User: The target is a bacterial NUDIX hydrolase.

Target sequence: MTKPSPAKPAVSAGGVVWRRSPDGQVQVVVCGRQSEDSWGLPKGTPDAGESLEQTAQREVEEETGLRVRVGEKLGSIHYWFVAQGARYHKRVHHWLMEPVGGDLADHDAEFEDVVWMPIGEAARRLKFENERRMVRRAAAAVGVTV

Starting minibinder sequence: RLFELNADDYRIVLREAGLDDWSSDPVEEEDPDEIPGGIIVEADSPEEALAELRKMVREDPEGTARILRRLLRQ

Computed backbone of the complex, before any changes:
């Protein structure tokens, strides 16, 4: 019997895109499927020659249809992912971002829904705890209690 | 479907394997920029996701138990 393969490393980058609505509410962009209440943060894997910050900006813009300005780094999350007999140790680096153009209606077709969600709601409703914790970091960075 | 396993899942599997005593495991230094996450499994049901965790423990008892014990500390 052969020894199981070690978990494969996988690195991605993405962001928390935030805005303050006219009524003062802070909102963040989330991607997913409303029918399943399955929401996550935009992210993706690097293209050749990209820094992680460049990957974060490109993937967020592609997935959300927005143009963004990249702000401070919020940090990273890591987790183990098991699928189809393979094991991955994934790490996703996140930046705080602000919208500077574009339209969520132009989001990548791979997502059924890309929406602005109140940040307190995102801190509760995102599918995975590590992303909920990342949203709470974004809230602290923009001066909001969630 | 993706399932995020929880603390109860980690405890059950450690107990079943007889690996639930970790009082002497070293305390790992935390990276303040990193948010530790758990184990996410692609499976057809929560039961299948838990079975996959049991398989991980069978295939690498020491390594998997160390991961599960670390996750229980956070």
């Amino acid at each position: 019997m052969t020894k199981p393969s070690p978990a494969k490393p996988a690195v991605s980058a993405g962001g928390v895109v935030w805005r303050r609505s006219p009524d003062g509410q802070v909102q963040v962009v989330v991607c997913g499927r409303q029918s399943e209440d399955s929401w996550g943060l935009p992210k993706g894997t690097p293209d050749a020659g990209e820094s992680l910050e460049q990957t974060a900006q490109r993937e967020v813009e592609e997935e959300t249809g927005l143009r963004v300005r990249v702000g401070e780094k919020l940090g990273s999350i890591h987790y183990w992912f098991v699928a189809q007999g393979a094991r991955y140790h994934k790490r996703v680096h996140h930046w705080l971002m602000e919208p500077v153009g574009g339209d969520l209606a132009d989001h990548d077709a791979e997502f059924e829904d890309v929406v602005w969600m109140p940040i307190g709601e995102a801190a509760r409703r995102l599918k995975f705890e590590n992303e909920r914790r990342m949203v709470r970091r974004a809230a602290a960075a923009v001066g909001v209690t969630v | 479907r993706l399932f995020e396993l929880n603390a109860d899942d980690y405890r059950i599997v450690l107990r079943e394997a007889g690996l639930d005593d970790w009082s002497s495991d070293p305390v790992e230094e935390e990276d303040p920029d990193e948010i530790p996450g758990g184990i996410i499994v692609e499976a057809d049901s929560p039961e299948e996701a838990l079975a996959e965790l049991r398989k991980m423990v069978r295939e690498d008892p020491e390594g998997t138990a160390r991961i599960l014990r670390r996750l229980l500390r956070q």

All structures and effects on binding here are computed predictions, presumably reasonable but not measured.

Binder E34 packs against and hydrogen-bonds to target H78, and forms a salt bridge with target R91. Is the E34D variant predicted to bind more strongly or more weakly than the starting baseline?

Expert: Neither; it is predicted to be about on par. D34 keeps the packing and salt bridge, while its hydrogen bond moves to target S76. The shorter acid seems to reach far enough. The baseline is unchanged.

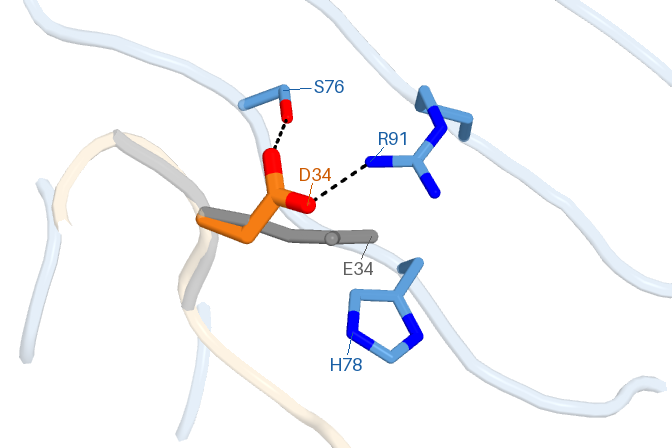
E34D with target S76, H78 and R91, showing the old side chain in gray, the new in orange and target residues in blue. Only one of the repeated predictions is pictured each time, with dashes for its possible hydrogen bonds; the discussion ignores those that don't recur across predictions.

User: Binder K55, in the second helix, only grazes target R87. Does K55R favour or disfavour predicted binding?

Expert: It is predicted to do neither, so K55 stays. R55 just brushes target G85, and binder E59 loses its salt bridge with target R87. Either basic side chain probably sits too far out to matter.

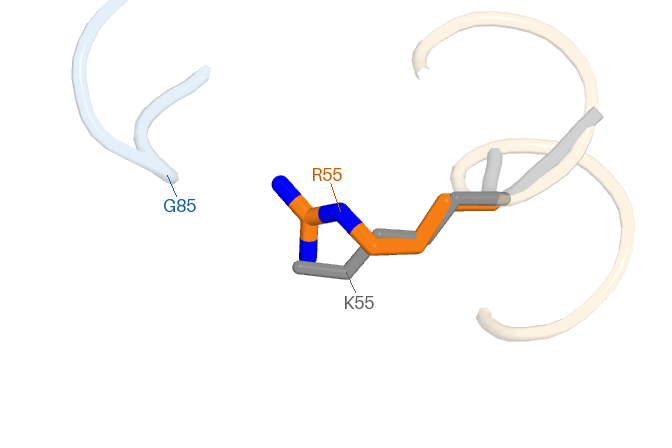
K55R beside target G85.

User: In the same helix, binder M56 rests against target V82 and R87. Claim: M56Q and the baseline are predicted to bind about equally. True or false?

Expert: False; the variant is predicted to bind better and becomes the baseline. Q56 keeps both contacts and adds a hydrogen bond to target R87. That arginine trades its salt bridge with binder E59 for one with binder D60, and hydrogen-bonds to binder T64. Binder I39 also meets target W80. Glutamine is nearly as long as methionine but has a polar tip, which plausibly helps organise partners around the arginine.

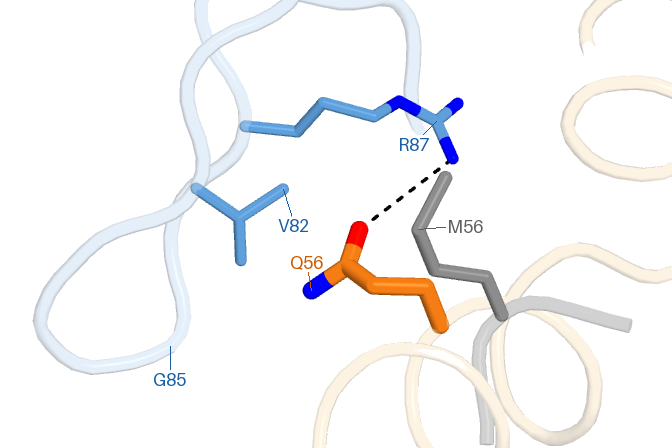
M56Q with target V82, G85 and R87.

User: With Q56 in place, binder E34 still hydrogen-bonds to target H78 and pairs with target R91. Is E34D a stronger or weaker predicted binder than this baseline?

Expert: Neither; the prediction is again about level, and E34 stays. D34 packs against target H78, hydrogen-bonds to target S76 and keeps the salt bridge, apparently an even trade.

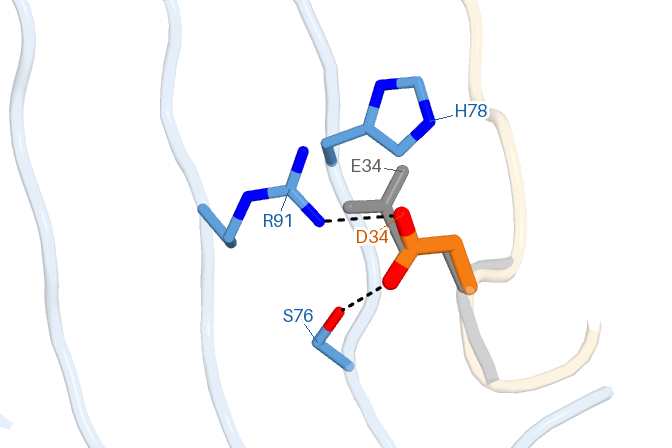
E34D with target S76, H78 and R91.

User: Binder E42, in the third strand, pairs its backbone with target V82 and touches target A83. Does E42A favour or disfavour modelled binding?

Expert: It does neither in the prediction and is not kept. A42 retains those contacts and adds target F81, while binder E52 hydrogen-bonds to the backbone of target G85. The backbone pairing likely matters more than the charge.

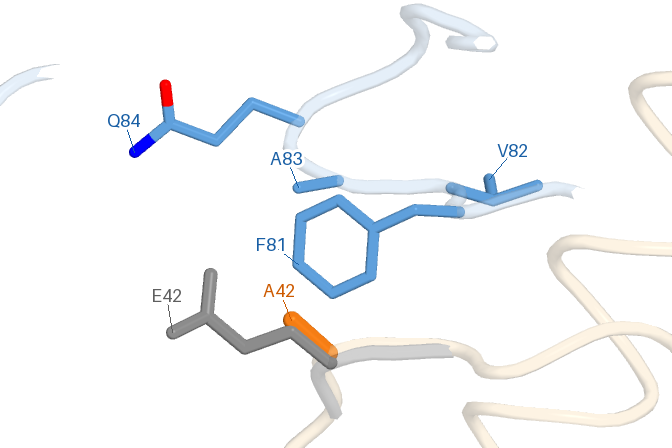
E42A with target F81, V82, A83 and Q84.

User: E42D shortens that same binder residue beside target V82 and A83. True or false: its predicted binding about equals the baseline's?

Expert: True, they are predicted to bind about equally, so E42 remains. Like alanine, D42 lies against target F81 and A83 and preserves the backbone bond, again suggesting a tolerant position.

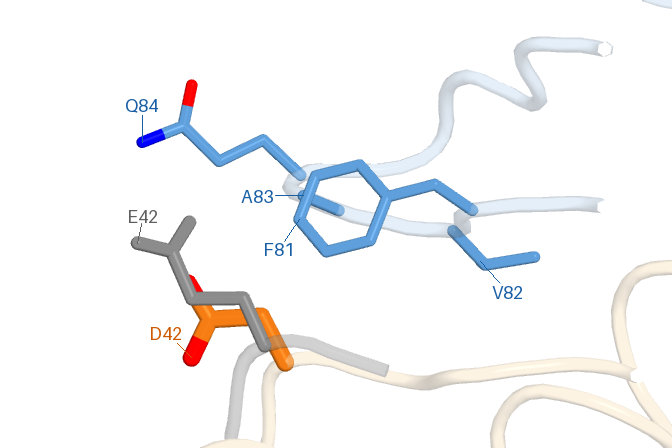
E42D with target F81, V82, A83 and Q84.

User: Binder I67, in the third helix, contacts target W80 and R87. Is I67V expected to bind more strongly or more weakly than the baseline?

Expert: More weakly, by the prediction, so it is dropped. V67 still meets target W80 but no longer target R87. The smaller side chain may leave looser packing that nothing else makes up for.

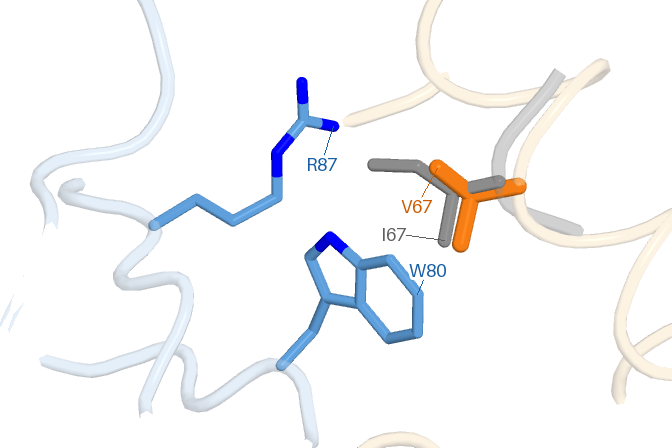
I67V with target W80 and R87.

User: Binder E52, in the second helix, lies against target V82. Comment on whether E52Y favours or disfavours predicted binding.

Expert: It strongly disfavours predicted binding, and E52 stays. Y52 hardly reaches target V82, and binder I39 loses contact with target W80. The rigid ring may fit poorly where a flexible acid sits, though these contact changes do not fully explain so large a drop.

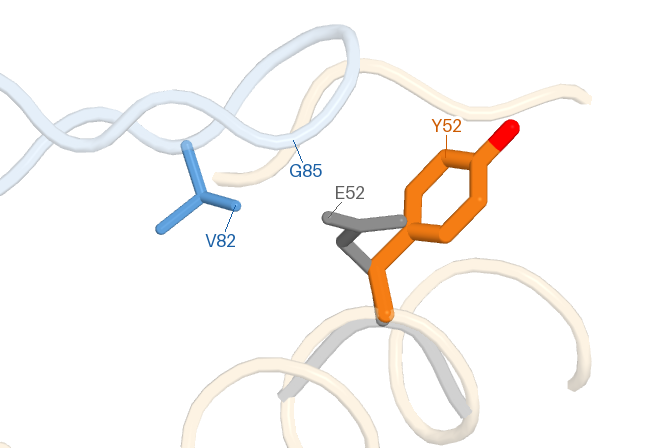
E52Y with target V82 and G85.

User: Binder L2, in the first strand, sits against target F81 and F128. Claim: L2Q leaves predicted binding about the same. True or false?

Expert: True; predicted binding is similar, and L2 is retained. Q2 keeps target F81, loses target F128 and makes a backbone hydrogen bond to target K127. Binder P36 now meets target H78, and binder R70 and L71 replace I39 against target W80. These gains may offset the lost hydrophobic packing.

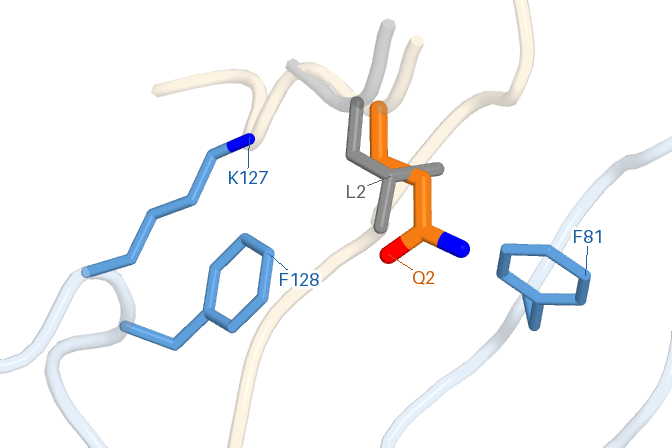
L2Q with target F81, K127 and F128.

User: Back at binder I67, which touches target W80 and R87, is I67P a stronger or weaker predicted binder than the baseline?

Expert: Neither; it is modelled as about on par and is not adopted. Like valine, P67 keeps only target W80. Binder T64 loses its hydrogen bond to target R87, but both it and binder L68 now pack against target W80. Proline often distorts helices, and repacking here may supply compensation that valine lacks.

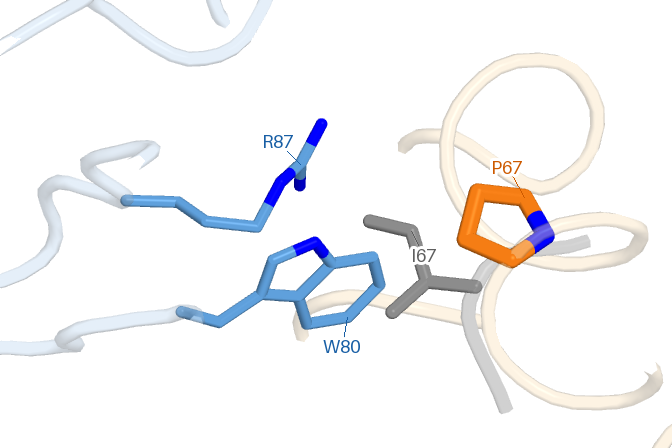
I67P with target W80 and R87.

User: Binder E4, in the first strand, leans on target F128. Does E4Q favour or disfavour computed binding?

Expert: Neither, according to the prediction, so E4 stays. Q4 keeps that contact, although binder I39 leaves target W80. The similarly shaped amide seems to serve without the charge.

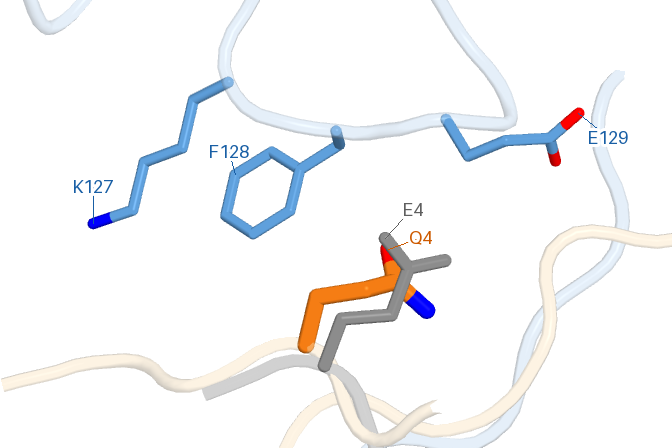
E4Q with target K127, F128 and E129.

User: Binder E34 has its hydrogen bond to target H78 and salt bridge with target R91. True or false: E34Q and the baseline are expected to bind about equally?

Expert: True, they are expected to bind comparably, and the baseline holds. Q34 packs against target H78 but makes neither polar contact, while binder E59 touches target P4. The salt bridge therefore appears dispensable.

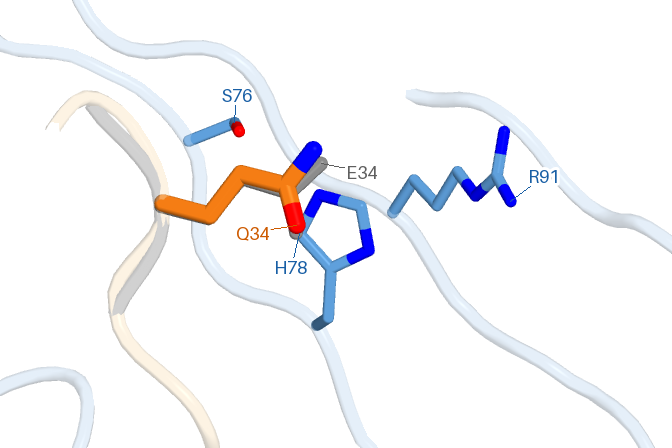
E34Q with target S76, H78 and R91.

User: Binder P36, in the second strand, makes only glancing contact with target H78 and R133. Is P36L predicted to be a stronger or weaker binder than the baseline?

Expert: Much stronger in the prediction, making M56Q/P36L the baseline. L36 packs against target W80, and its backbone hydrogen-bonds to target R133. Binder L71 also reaches that tryptophan as binder I39 leaves it. Leucine probably covers the broad aromatic ring well, and removing proline's constraint may let the strand settle.

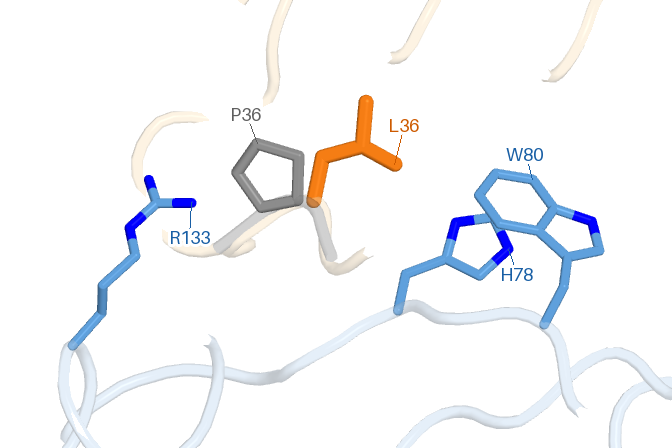
P36L with target H78, W80 and R133.

User: In this baseline, binder E4 touches target F128 and hydrogen-bonds to the backbone of target E129. Comment on whether E4Y favours or disfavours predicted binding.

Expert: It greatly disfavours predicted binding and is discarded. Y4 still contacts target F128 but loses the hydrogen bond. Binder L2 comes away from target F128, and binder L36 loses its bond to target R133. Since glutamine is tolerated on the earlier baseline, bulk is a likelier cause than lost charge.

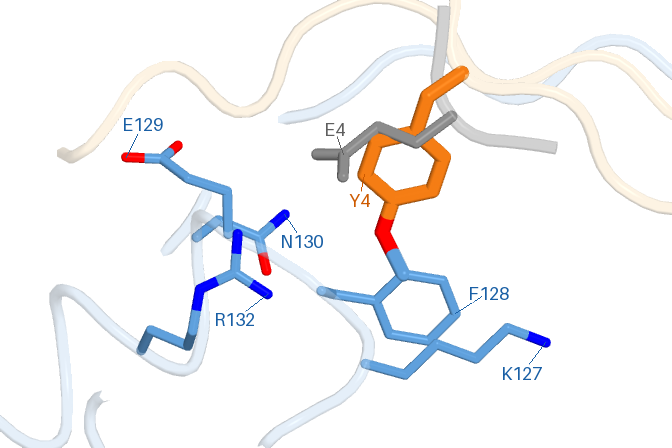
E4Y with target K127, F128, E129, N130 and R132.

User: Binder I67 still rests against target W80 and R87. Claim: I67L about matches the baseline in predicted binding. True or false?

Expert: True; predicted binding is about equal, so I67 stays. L67 keeps both contacts. Binder E34 gains packing and a hydrogen bond with target S76, and binder E42 meets target F81, while binder Q56 leaves target V82 and binder L71 leaves target W80. An equally large hydrophobic residue seems to fill the space adequately.

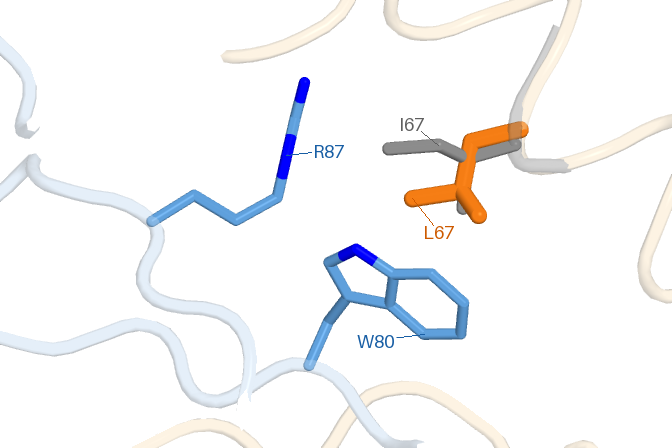
I67L with target W80 and R87.

User: Binder G37, in a loop, pairs its backbone with target H78. Is G37S a stronger or weaker predicted binder than the baseline?

Expert: Far weaker, by the prediction, so G37 stays. S37 keeps the pairing, presses against target Y79 and N130, and hydrogen-bonds to the latter, but binder L36 loses its bond to target R133. Despite the added contacts, a side chain may crowd this spot or resist a backbone shape that glycine adopts easily.

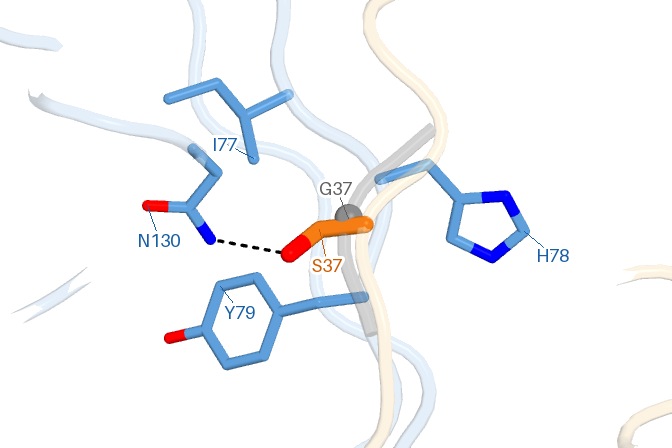
G37S with target I77, H78, Y79 and N130.

User: Which design is best overall?

Expert: The P36L/M56Q variant, which is predicted to bind far better than the start and has a confidently modelled interface.

Its sequence: RLFELNADDYRIVLREAGLDDWSSDPVEEEDPDEILGGIIVEADSPEEALAELRKQVREDPEGTARILRRLLRQ

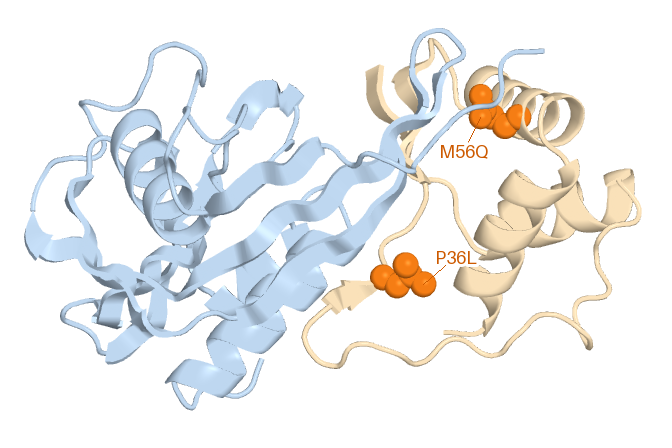
The whole final complex, with the target in pale blue, the binder in pale orange and the P36L/M56Q side chains as orange spheres.

User: What does this target want from a binder?

Expert: The predictions favour backbone pairing along the target's strand at S76, H78, W80 and V82, supplied by binder D33, I35, G37, G38, I40 and E42. Hydrophobic side chains flank that pairing: binder I35 sits among target I77, N130, R133, M134 and R137, and binder I40 against target Y79, F81 and F128, though no variant tests either.

They also favour hydrophobic cover for target W80, from leucine at binder position 36 and isoleucine or leucine at 67, where proline is also tolerated. Around target R87 they favour polar partners, with binder Q56 joined by D60 and T64. Binder positions 2, 34, 42 and 55 accept the substitutions tried.

The predictions argue against tyrosine at binder positions 4 and 52 and valine at 67. They favour keeping glycine at 37, where even serine is very costly.